Side-chain replacements in a minibinder against a Paenibacillus protein

The site poses a mixed chemical problem: its helices set nonpolar side chains among charged ones, mostly lysine and arginine, while a nearby strand offers backbone hydrogen bonds. A binder has to cover the greasy surface without leaving buried polar groups unpaired. The target is a butirosin biosynthesis protein H N-terminal domain-containing protein from Paenibacillus, and the binder is a 92-residue minibinder.

Target sequence: MGVKELELVIPPIVGYQYVAYPLCTALAREEALPWFYSNFIHLYCHQDLEGERASQSVPLTFYGEDFMRCPWLITQKLEREFVLDSQRGIVEFLVNSINSGYTISLYVDEFYIPRRRVYRQMHYAHDILVYGYDDGKRAFFVLGYDEEMQFRKTLVPFHEMEQGFQHLEWTDRYEEQIYLYKFNRAGSYSLDPAFIQESLEQYLSGCDVSRPRRGTADPLDLAFGVNVYPALIRNMPALVRKRDIRPIHILWEHKKTMGMRIDYLCGRQLLAPAFTGCFRPIEERALTLRHVLMKYALTGDDAVLNKGIDEMTSLMDSEKQILESVAEALGHRIAPQPSVT

Starting binder sequence: MREVREIEFTLERDGEFPTYSLVVPMEDADGKPDALLDFTPDGEAVLLLDDVVEVHAEATLEPLGDGRRRLRLIDASDEQFEAIARLIERLR

Predicted structure:
Amino acid sequence: MGVKELELVIPPIVGYQYVAYPLCTALAREEALPWFYSNFIHLYCHQDLEGERASQSVPLTFYGEDFMRCPWLITQKLEREFVLDSQRGIVEFLVNSINSGYTISLYVDEFYIPRRRVYRQMHYAHDILVYGYDDGKRAFFVLGYDEEMQFRKTLVPFHEMEQGFQHLEWTDRYEEQIYLYKFNRAGSYSLDPAFIQESLEQYLSGCDVSRPRRGTADPLDLAFGVNVYPALIRNMPALVRKRDIRPIHILWEHKKTMGMRIDYLCGRQLLAPAFTGCFRPIEERALTLRHVLMKYALTGDDAVLNKGIDEMTSLMDSEKQILESVAEALGHRIAPQPSVT
Amino acid sequence: MREVREIEFTLERDGEFPTYSLVVPMEDADGKPDALLDFTPDGEAVLLLDDVVEVHAEATLEPLGDGRRRLRLIDASDEQFEAIARLIERLR
């Protein structure tokens, strides 16, 4: 019993918790970095955010990530009904899972969860990550967005965790799922610069990378890669009306991660050192776009919004120039050199 | 060996912004928005002054109760810390 706390990191991607939670475990070890920087390149955005199918998914996010197949994770997926029907209950399930080395993502009614924005005010189903416990305090260590919109660690008493789990009044398919994540020490992934180069070229061309998945998922009307920028511009009135910064927040996280990827490749001598830091201006401009929507939401000043729309086009062009240079440089570094014998 | 700089301040919970950051907009003496202080969910403090990023530093923000907070900047320069501290004084 006692105290157990599993190793986590806060990843550079926290805007959507279904991405953030598995990354907290996967990136706890540096062995995962070749995999991480080889992925999270592809983006999509709905062509029409007010379209019939857009309300059923996130507006803009990374495409193609499958944490059930991540080489650095041992992943379990089960329906919450399995635990509800158990004689042992959620507290024992979580403790046993943590003792076995698993972090757990599950939906709860946050009305019952301390340090959440809706605590004791509104019933709201939302996922949290449980990564440890203190039996002396009778509390779990939990990660998620708190009442100040910070993605941070808090304590949740056992009895409030039980209430949040047991009193969740409606479920749909996603709210019924419990995910368990453990770092896979037997995992293996070698950095593949040719794959990264190909992914960058697909991103730059706006390639529809969903084709391999069309046999298993309903098609959506999506813009891919750099084509997310014109899609965002077309959908700006809808984003403004909804005060929804999520697409621009994820765009910024993509640029942040891309900069980290480029610097990582420089450190691995796959790009010339002159590329180090080359993407920082792109990240800062994407961050500024995120703040433009925040400023517009607070002021209602259309001049602020119009400045942001103009910047989206300019940012797209600047990003393309840099990423074209990066993709070309990767091609030169990985091409066989003629032997001089 | 990471250098930590701290400042405490009080922020009344004004105007909730419904997504992914704690954001503190600020105005100059004429009531014109000139600065925005953003505490990103992943632990960064970002200061914009006249739409230019002046500070972007690793940070933690700890609630102390009754609207009080402790900001810790990690590896921030003297200029970065002073820029944030100066703007925090405007919250008085």

All structures and binding outcomes here are predictions, with no experimental measurement behind them. In each round, a script makes replacements in the best design so far, and the variant is compared with that design. Replacements are always in the binder, and residues numbered above 92 are always the target's.

Round 1. The binder is altered by Leu11→Ala, Thr19→Ser and Thr40→Met, and its predicted grip on the target tightens. On the binder's third strand, Thr40 touches only target Trp252. The longer, flexible methionine also reaches Leu287, Arg290 and His291, and its backbone hydrogen-bonds to Gln150. In a binder loop, Ser19 exchanges glancing contacts for a hydrogen bond to Arg290, while position 11 makes no lasting contact either way. The added packing and hydrogen bonding plausibly help, but the pose also shifts, and no single replacement can be credited. All three are carried forward.

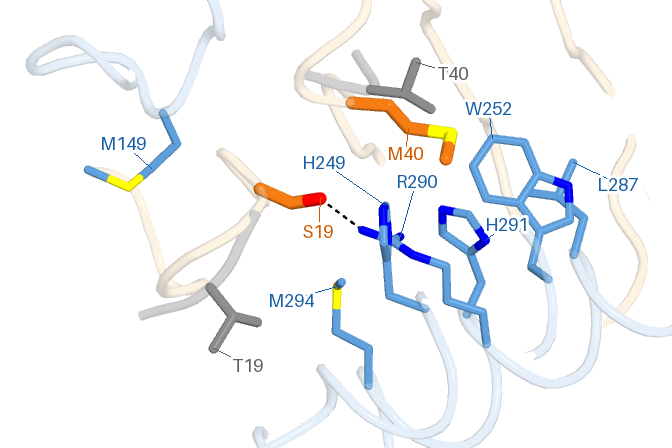
Thr40→Met and Thr19→Ser near target Trp252, Leu287, Arg290 and His291, with old side chains gray, new ones orange and target residues blue. Dashes in these pictures mark polar contacts in a single prediction; the description keeps to bonds found in a majority of the models.

Round 2. The predicted affinity conferred by Leu36→Asn and Leu61→Arg falls far below that of the best design so far. Binder Leu36, on the third strand, lies against target His291 and Met294, and Leu61, on the fifth, hydrogen-bonds through its backbone to Arg152. The variant cannot be placed reliably, so its contacts are unknown. A polar amide may be a poor substitute for leucine against methionine, though either replacement could be responsible.

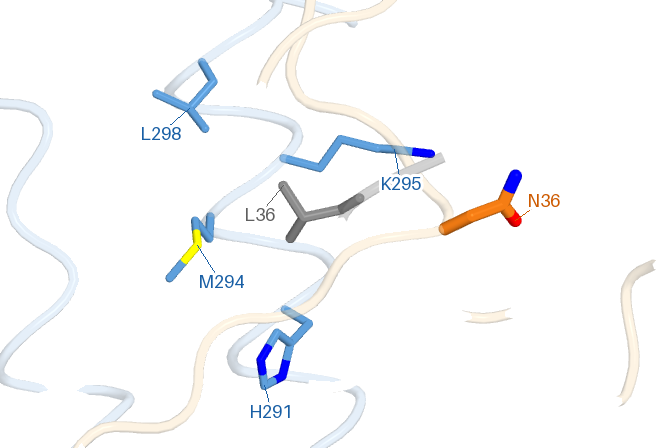
Leu36→Asn, overlaid on the earlier design's pose, near target His291, Met294, Lys295 and Leu298.

Round 3. As modelled, Phe17→Val with Leu48→Met is a large loss for binding. The binder's loop residue Phe17 rests against target Tyr145, Met149 and Arg246, whereas valine only grazes Met294 and Leu298. On the fourth strand, Met48 keeps leucine's contacts with His291 and Val292 but loses Lys295. Removing the broad aromatic ring seems the larger cost, although it is not tested alone.

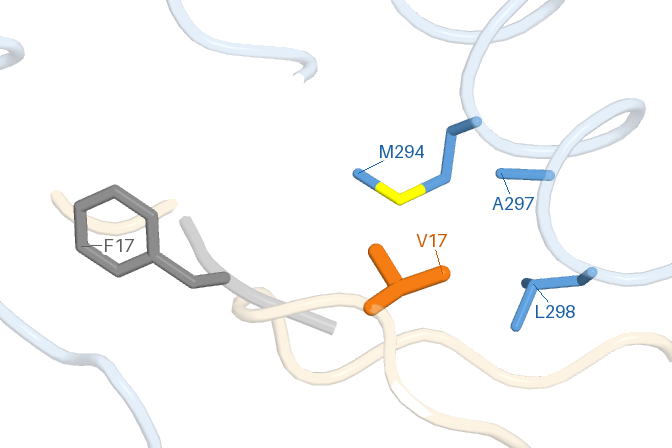
Phe17→Val near target Met294, Ala297 and Leu298, with the old binder overlaid on the new pose.

Round 4. The computed binding call for Arg13→Tyr and Asp51→Val is a large loss. Tyrosine removes a positive binder charge near target Arg117 but finds no stable contact. In another loop, Asp51 forms salt bridges with Lys295 and Lys307, which valine trades for packing against Val292, Val304 and Lys307. Nonpolar contact probably does not repay the lost charge pairing beside these lysines.

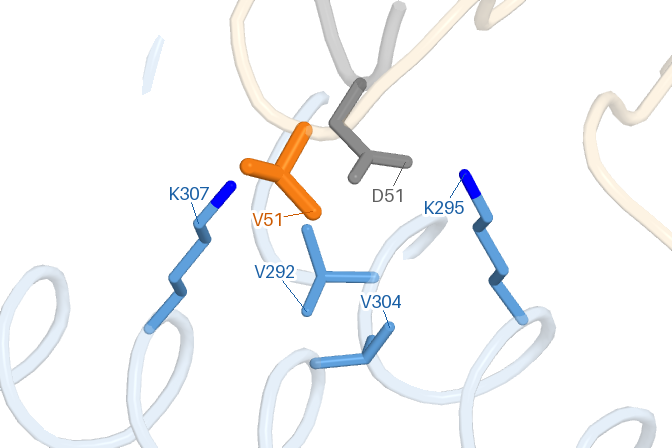
Asp51→Val among target Val292, Lys295, Val304 and Lys307.

Round 5. The variant with Ser19→Thr and Pro41→Asp is expected to bind far less tightly than the best design so far. Binder Ser19 hydrogen-bonds to target Arg290. Pro41, also in a loop, nestles against target Val14, Tyr145 and His249 and pairs its backbone with that of Phe151. No dependable pose emerges for the variant. Because the starting design accommodates Thr19, suspicion falls on Asp41, which would bring a charge to a largely nonpolar patch and remove proline's rigidity.

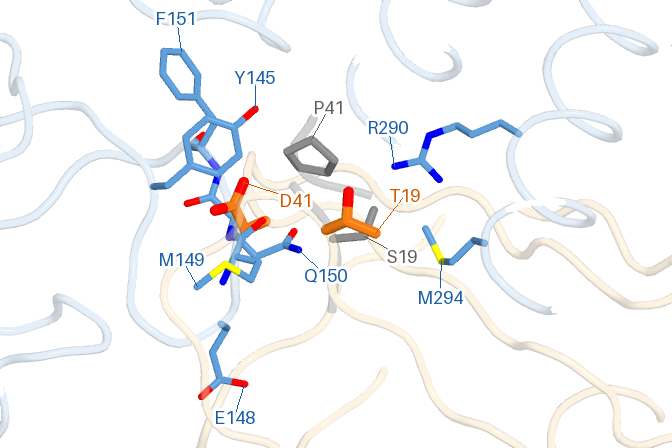
Pro41→Asp and Ser19→Thr, overlaid on the earlier design's pose, near target Tyr145, Phe151 and Arg290.

Round 6. Calculations indicate that Ser19→Trp, Asp51→Gln and Arg69→Asn together strongly disfavor complex formation. Each original residue has a polar partner on the target: Ser19 has Arg290, Asp51 has Lys295 and Lys307, and Arg69, on the sixth strand, has Glu148. The new contacts are uncertain, but neutral amides cannot form salt bridges, and tryptophan may be too large for serine's place.

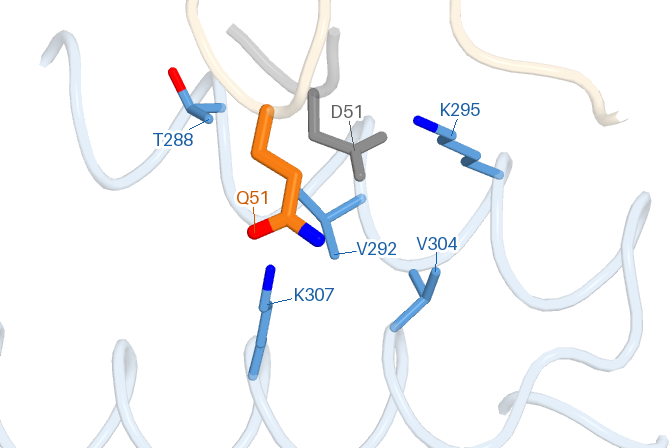
Asp51→Gln near target Val292, Lys295, Val304 and Lys307.

Round 7. The binder is altered by Arg13→Glu and Asp38→Phe, and its predicted grip loosens greatly. Binder Asp38, on the third strand, forms a salt bridge with target Arg290 and a hydrogen bond with His291. A bulky phenyl ring can supply neither, which may explain the result. Glu13 could in principle relieve repulsion from Arg117, but the variant has no trustworthy pose in which to check either idea.

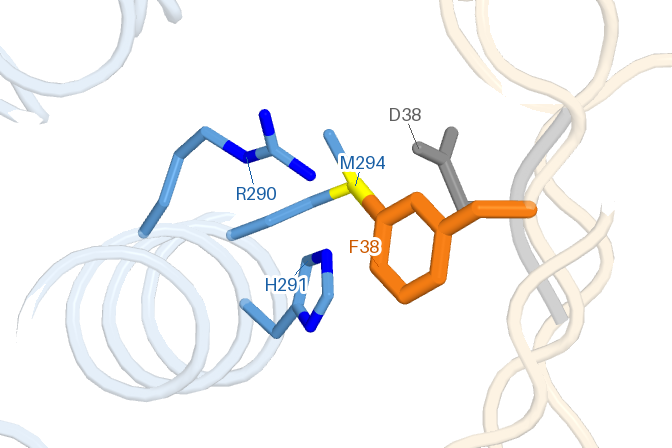
Asp38→Phe beside target Arg290, His291 and Met294.

Round 8. The computed affinity conferred by Leu36→Met and Leu61→Ala trails that of the best design so far by a wide margin. Binder Met36 retains target His291 and Met294 and adds Lys295, while Ala61 keeps the backbone hydrogen bond to Arg152. Elsewhere, binder Val23 loses Leu298 and Asp34 loses its backbone bond to Lys295, although other contacts form. The contacts do not readily explain so large a drop.

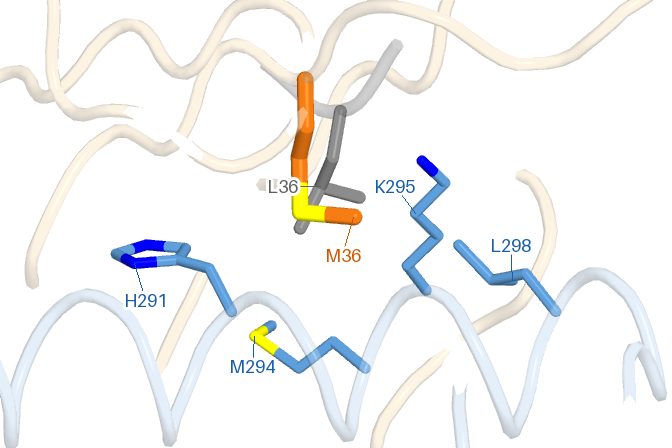
Leu36→Met beside target His291, Met294, Lys295 and Leu298.

Round 9. As modelled, the combination of Leu36→Met, Leu61→Trp and Arg69→His is a large loss for binding. It alters binder residues that meet target His291 and Met294, Arg152, and Glu148, respectively, and leaves the docking unresolved. Histidine, shorter than arginine and mostly neutral, is unlikely to preserve the Glu148 salt bridge. Met36 is also shared with round 8, so the cause remains open.

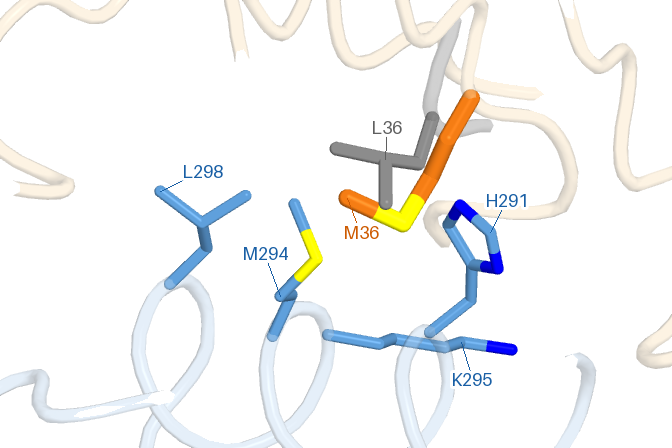
Leu36→Met with target His291, Met294, Lys295 and Leu298 around it.

Round 10. The predicted binding call for Gly15→Ile, Val46→Ser and Arg69→Asp is a large loss. Binder Gly15, in a loop, only brushes target Leu298, and Val46, on the fourth strand, sits against His291. The variant settles into no reliable pose. Aspartate could repel Glu148, serine offers less nonpolar surface, and isoleucine may strain the loop. The round 1 design remains the best so far.

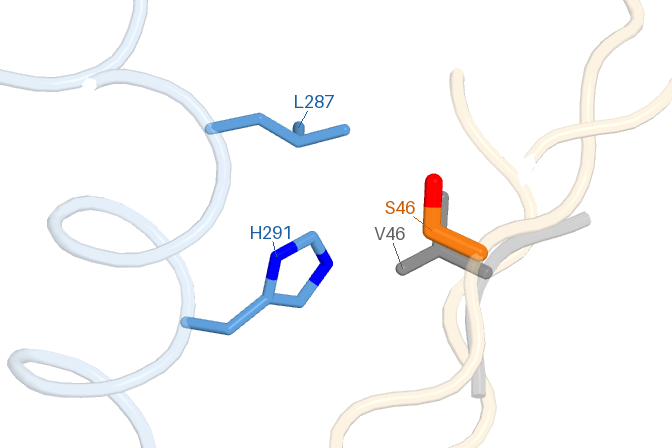
Val46→Ser near target Leu287 and His291.

Round 11. The variant with Asp38→Ser and His56→Arg is expected to bind more tightly than the best design so far. Binder Ser38 gives up the salt bridge to target Arg290 and some packing but keeps the hydrogen bond to His291. On the fifth strand, Arg56 preserves histidine's contact with Leu287 and extends a positive charge to Glu283, forming a salt bridge. Read with round 7, this suggests that a small hydrogen-bonding side chain matters more than charge at position 38. Both replacements are kept, although their separate effects are unknown.

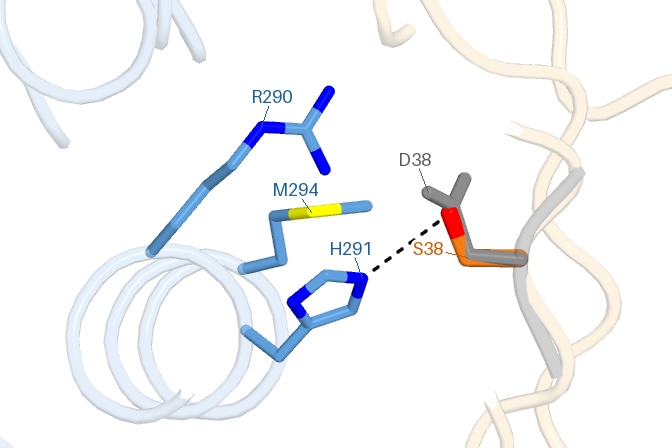
Asp38→Ser beside target Arg290, His291 and Met294.

Round 12. Calculations indicate that Pro18→Trp with Met40→Asn strongly disfavors complex formation. In its binder loop, Pro18 just grazes target Met149, whereas tryptophan hydrogen-bonds to the Arg243 backbone and lies against Ile245 and Met294. Neighboring Phe17 loses those same partners. Asn40 keeps Trp252 and hydrogen-bonds to Arg290 but gives up Leu287, His291 and the backbone bond to Gln150. Tryptophan thus appears mainly to displace its neighbor, while asparagine covers less surface than methionine.

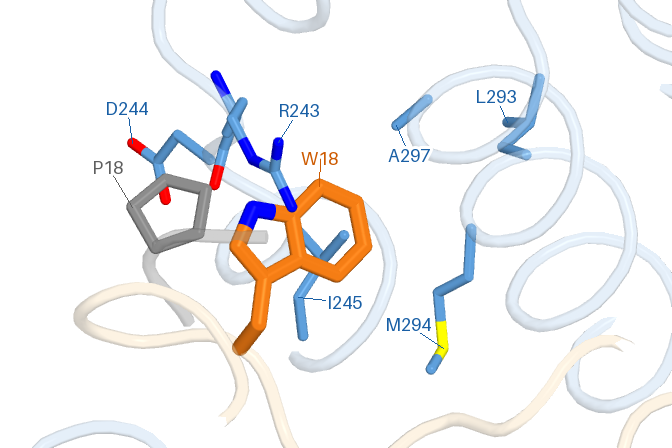
Pro18→Trp near target Arg243, Ile245 and Met294, with the old binder overlaid on the new pose.

Round 13. The binder is altered by Tyr20→Phe, Met40→Phe and Leu48→Ile, and its modelled grip becomes much looser. On the second strand, position 20 exchanges a faint contact with target Met149 for packing against Glu148, and Ile48 trades Val292 for Leu287. Phe40 keeps much of methionine's packing and gains His249, but loses His291 and the backbone bond to Gln150. Binder Pro41 also loses its backbone pairing with Phe151. The rigid ring may be pushing this segment away from the target strand.

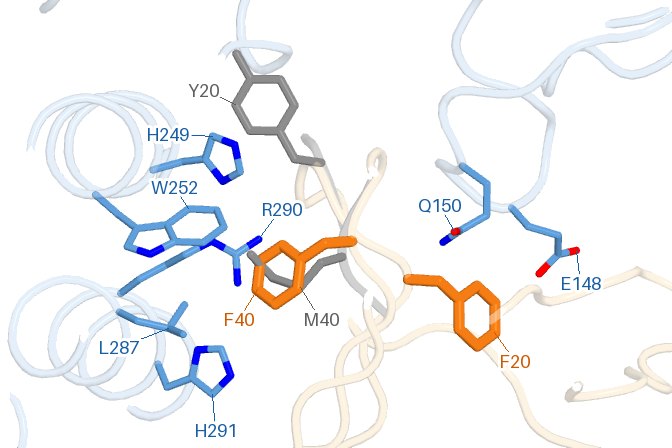
Met40→Phe and Tyr20→Phe near target Glu148, Gln150, His249, Trp252 and Arg290.

Round 14. The predicted affinity conferred by Asp14→Glu, Glu16→Ala and Ser21→Ala exceeds that of the best design so far. Binder Glu16, in a loop, and Ser21, on the second strand, have no persistent partners, whereas Ala16 fits against target Arg243, Ile245 and Met294, and Ala21 meets Met294. Binder Glu14 loses aspartate's salt bridge to Arg243. Phe17 shifts onto Met149 and Arg246 and pairs its backbone with that of Ile245. Small nonpolar side chains plausibly let this region seat more closely. All three replacements are kept.

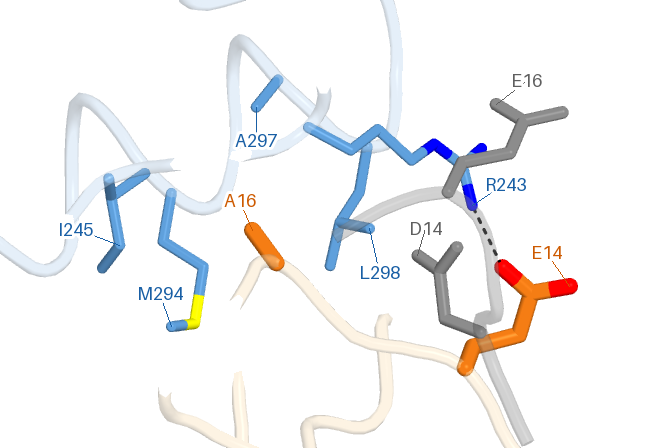
Glu16→Ala and Asp14→Glu near target Arg243, Ile245, Met294 and Leu298, with the old binder overlaid on the new pose.

The best design overall combines the replacements of rounds 1, 11 and 14. It is predicted to bind far better than the starting design, and its interface is modelled with confidence.

Final binder sequence: MREVREIEFTAEREGAFPSYALVVPMEDADGKPDALLSFMPDGEAVLLLDDVVEVRAEATLEPLGDGRRRLRLIDASDEQFEAIARLIERLR

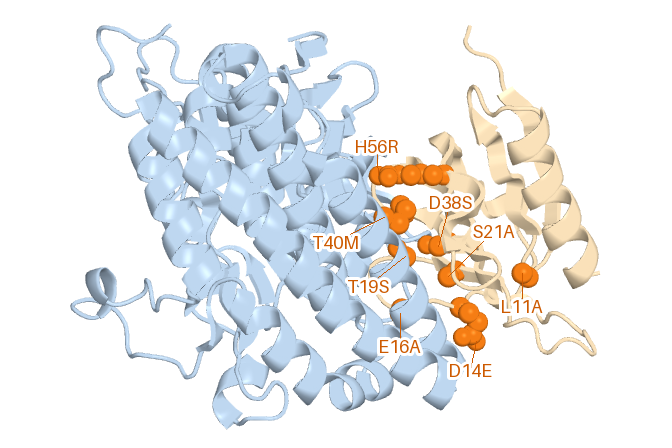
The whole final complex, with the target pale blue, the binder pale orange and side chains that differ from the start as orange spheres.

The predictions favor a binder that lays nonpolar side chains along the target helix spanning Leu287 to Leu298, using Ala21, Val23, Leu36, Val46, Leu48 and a flexible Met40 that also reaches Trp252. They favor preserving the backbone bonds from binder Met40 and Pro41 to target Gln150 and Phe151, and a small Ala16 beside an aromatic Phe17. Small polar side chains at binder positions 19 and 38 suit target Arg290 and His291. Complementary charges complete the interface: binder Asp51 with Lys295 and Lys307, Arg56 with Glu283, and Arg69 with Glu148.

The predictions disfavor variants that remove the charge at binder position 51, remove or reverse it at 69, put large rings at 18, 19, 38 or 40, shrink Phe17, make 40, 41 or 46 polar, or replace Leu36 and Leu61 together. Because every round changes several residues, each single-position preference remains an inference.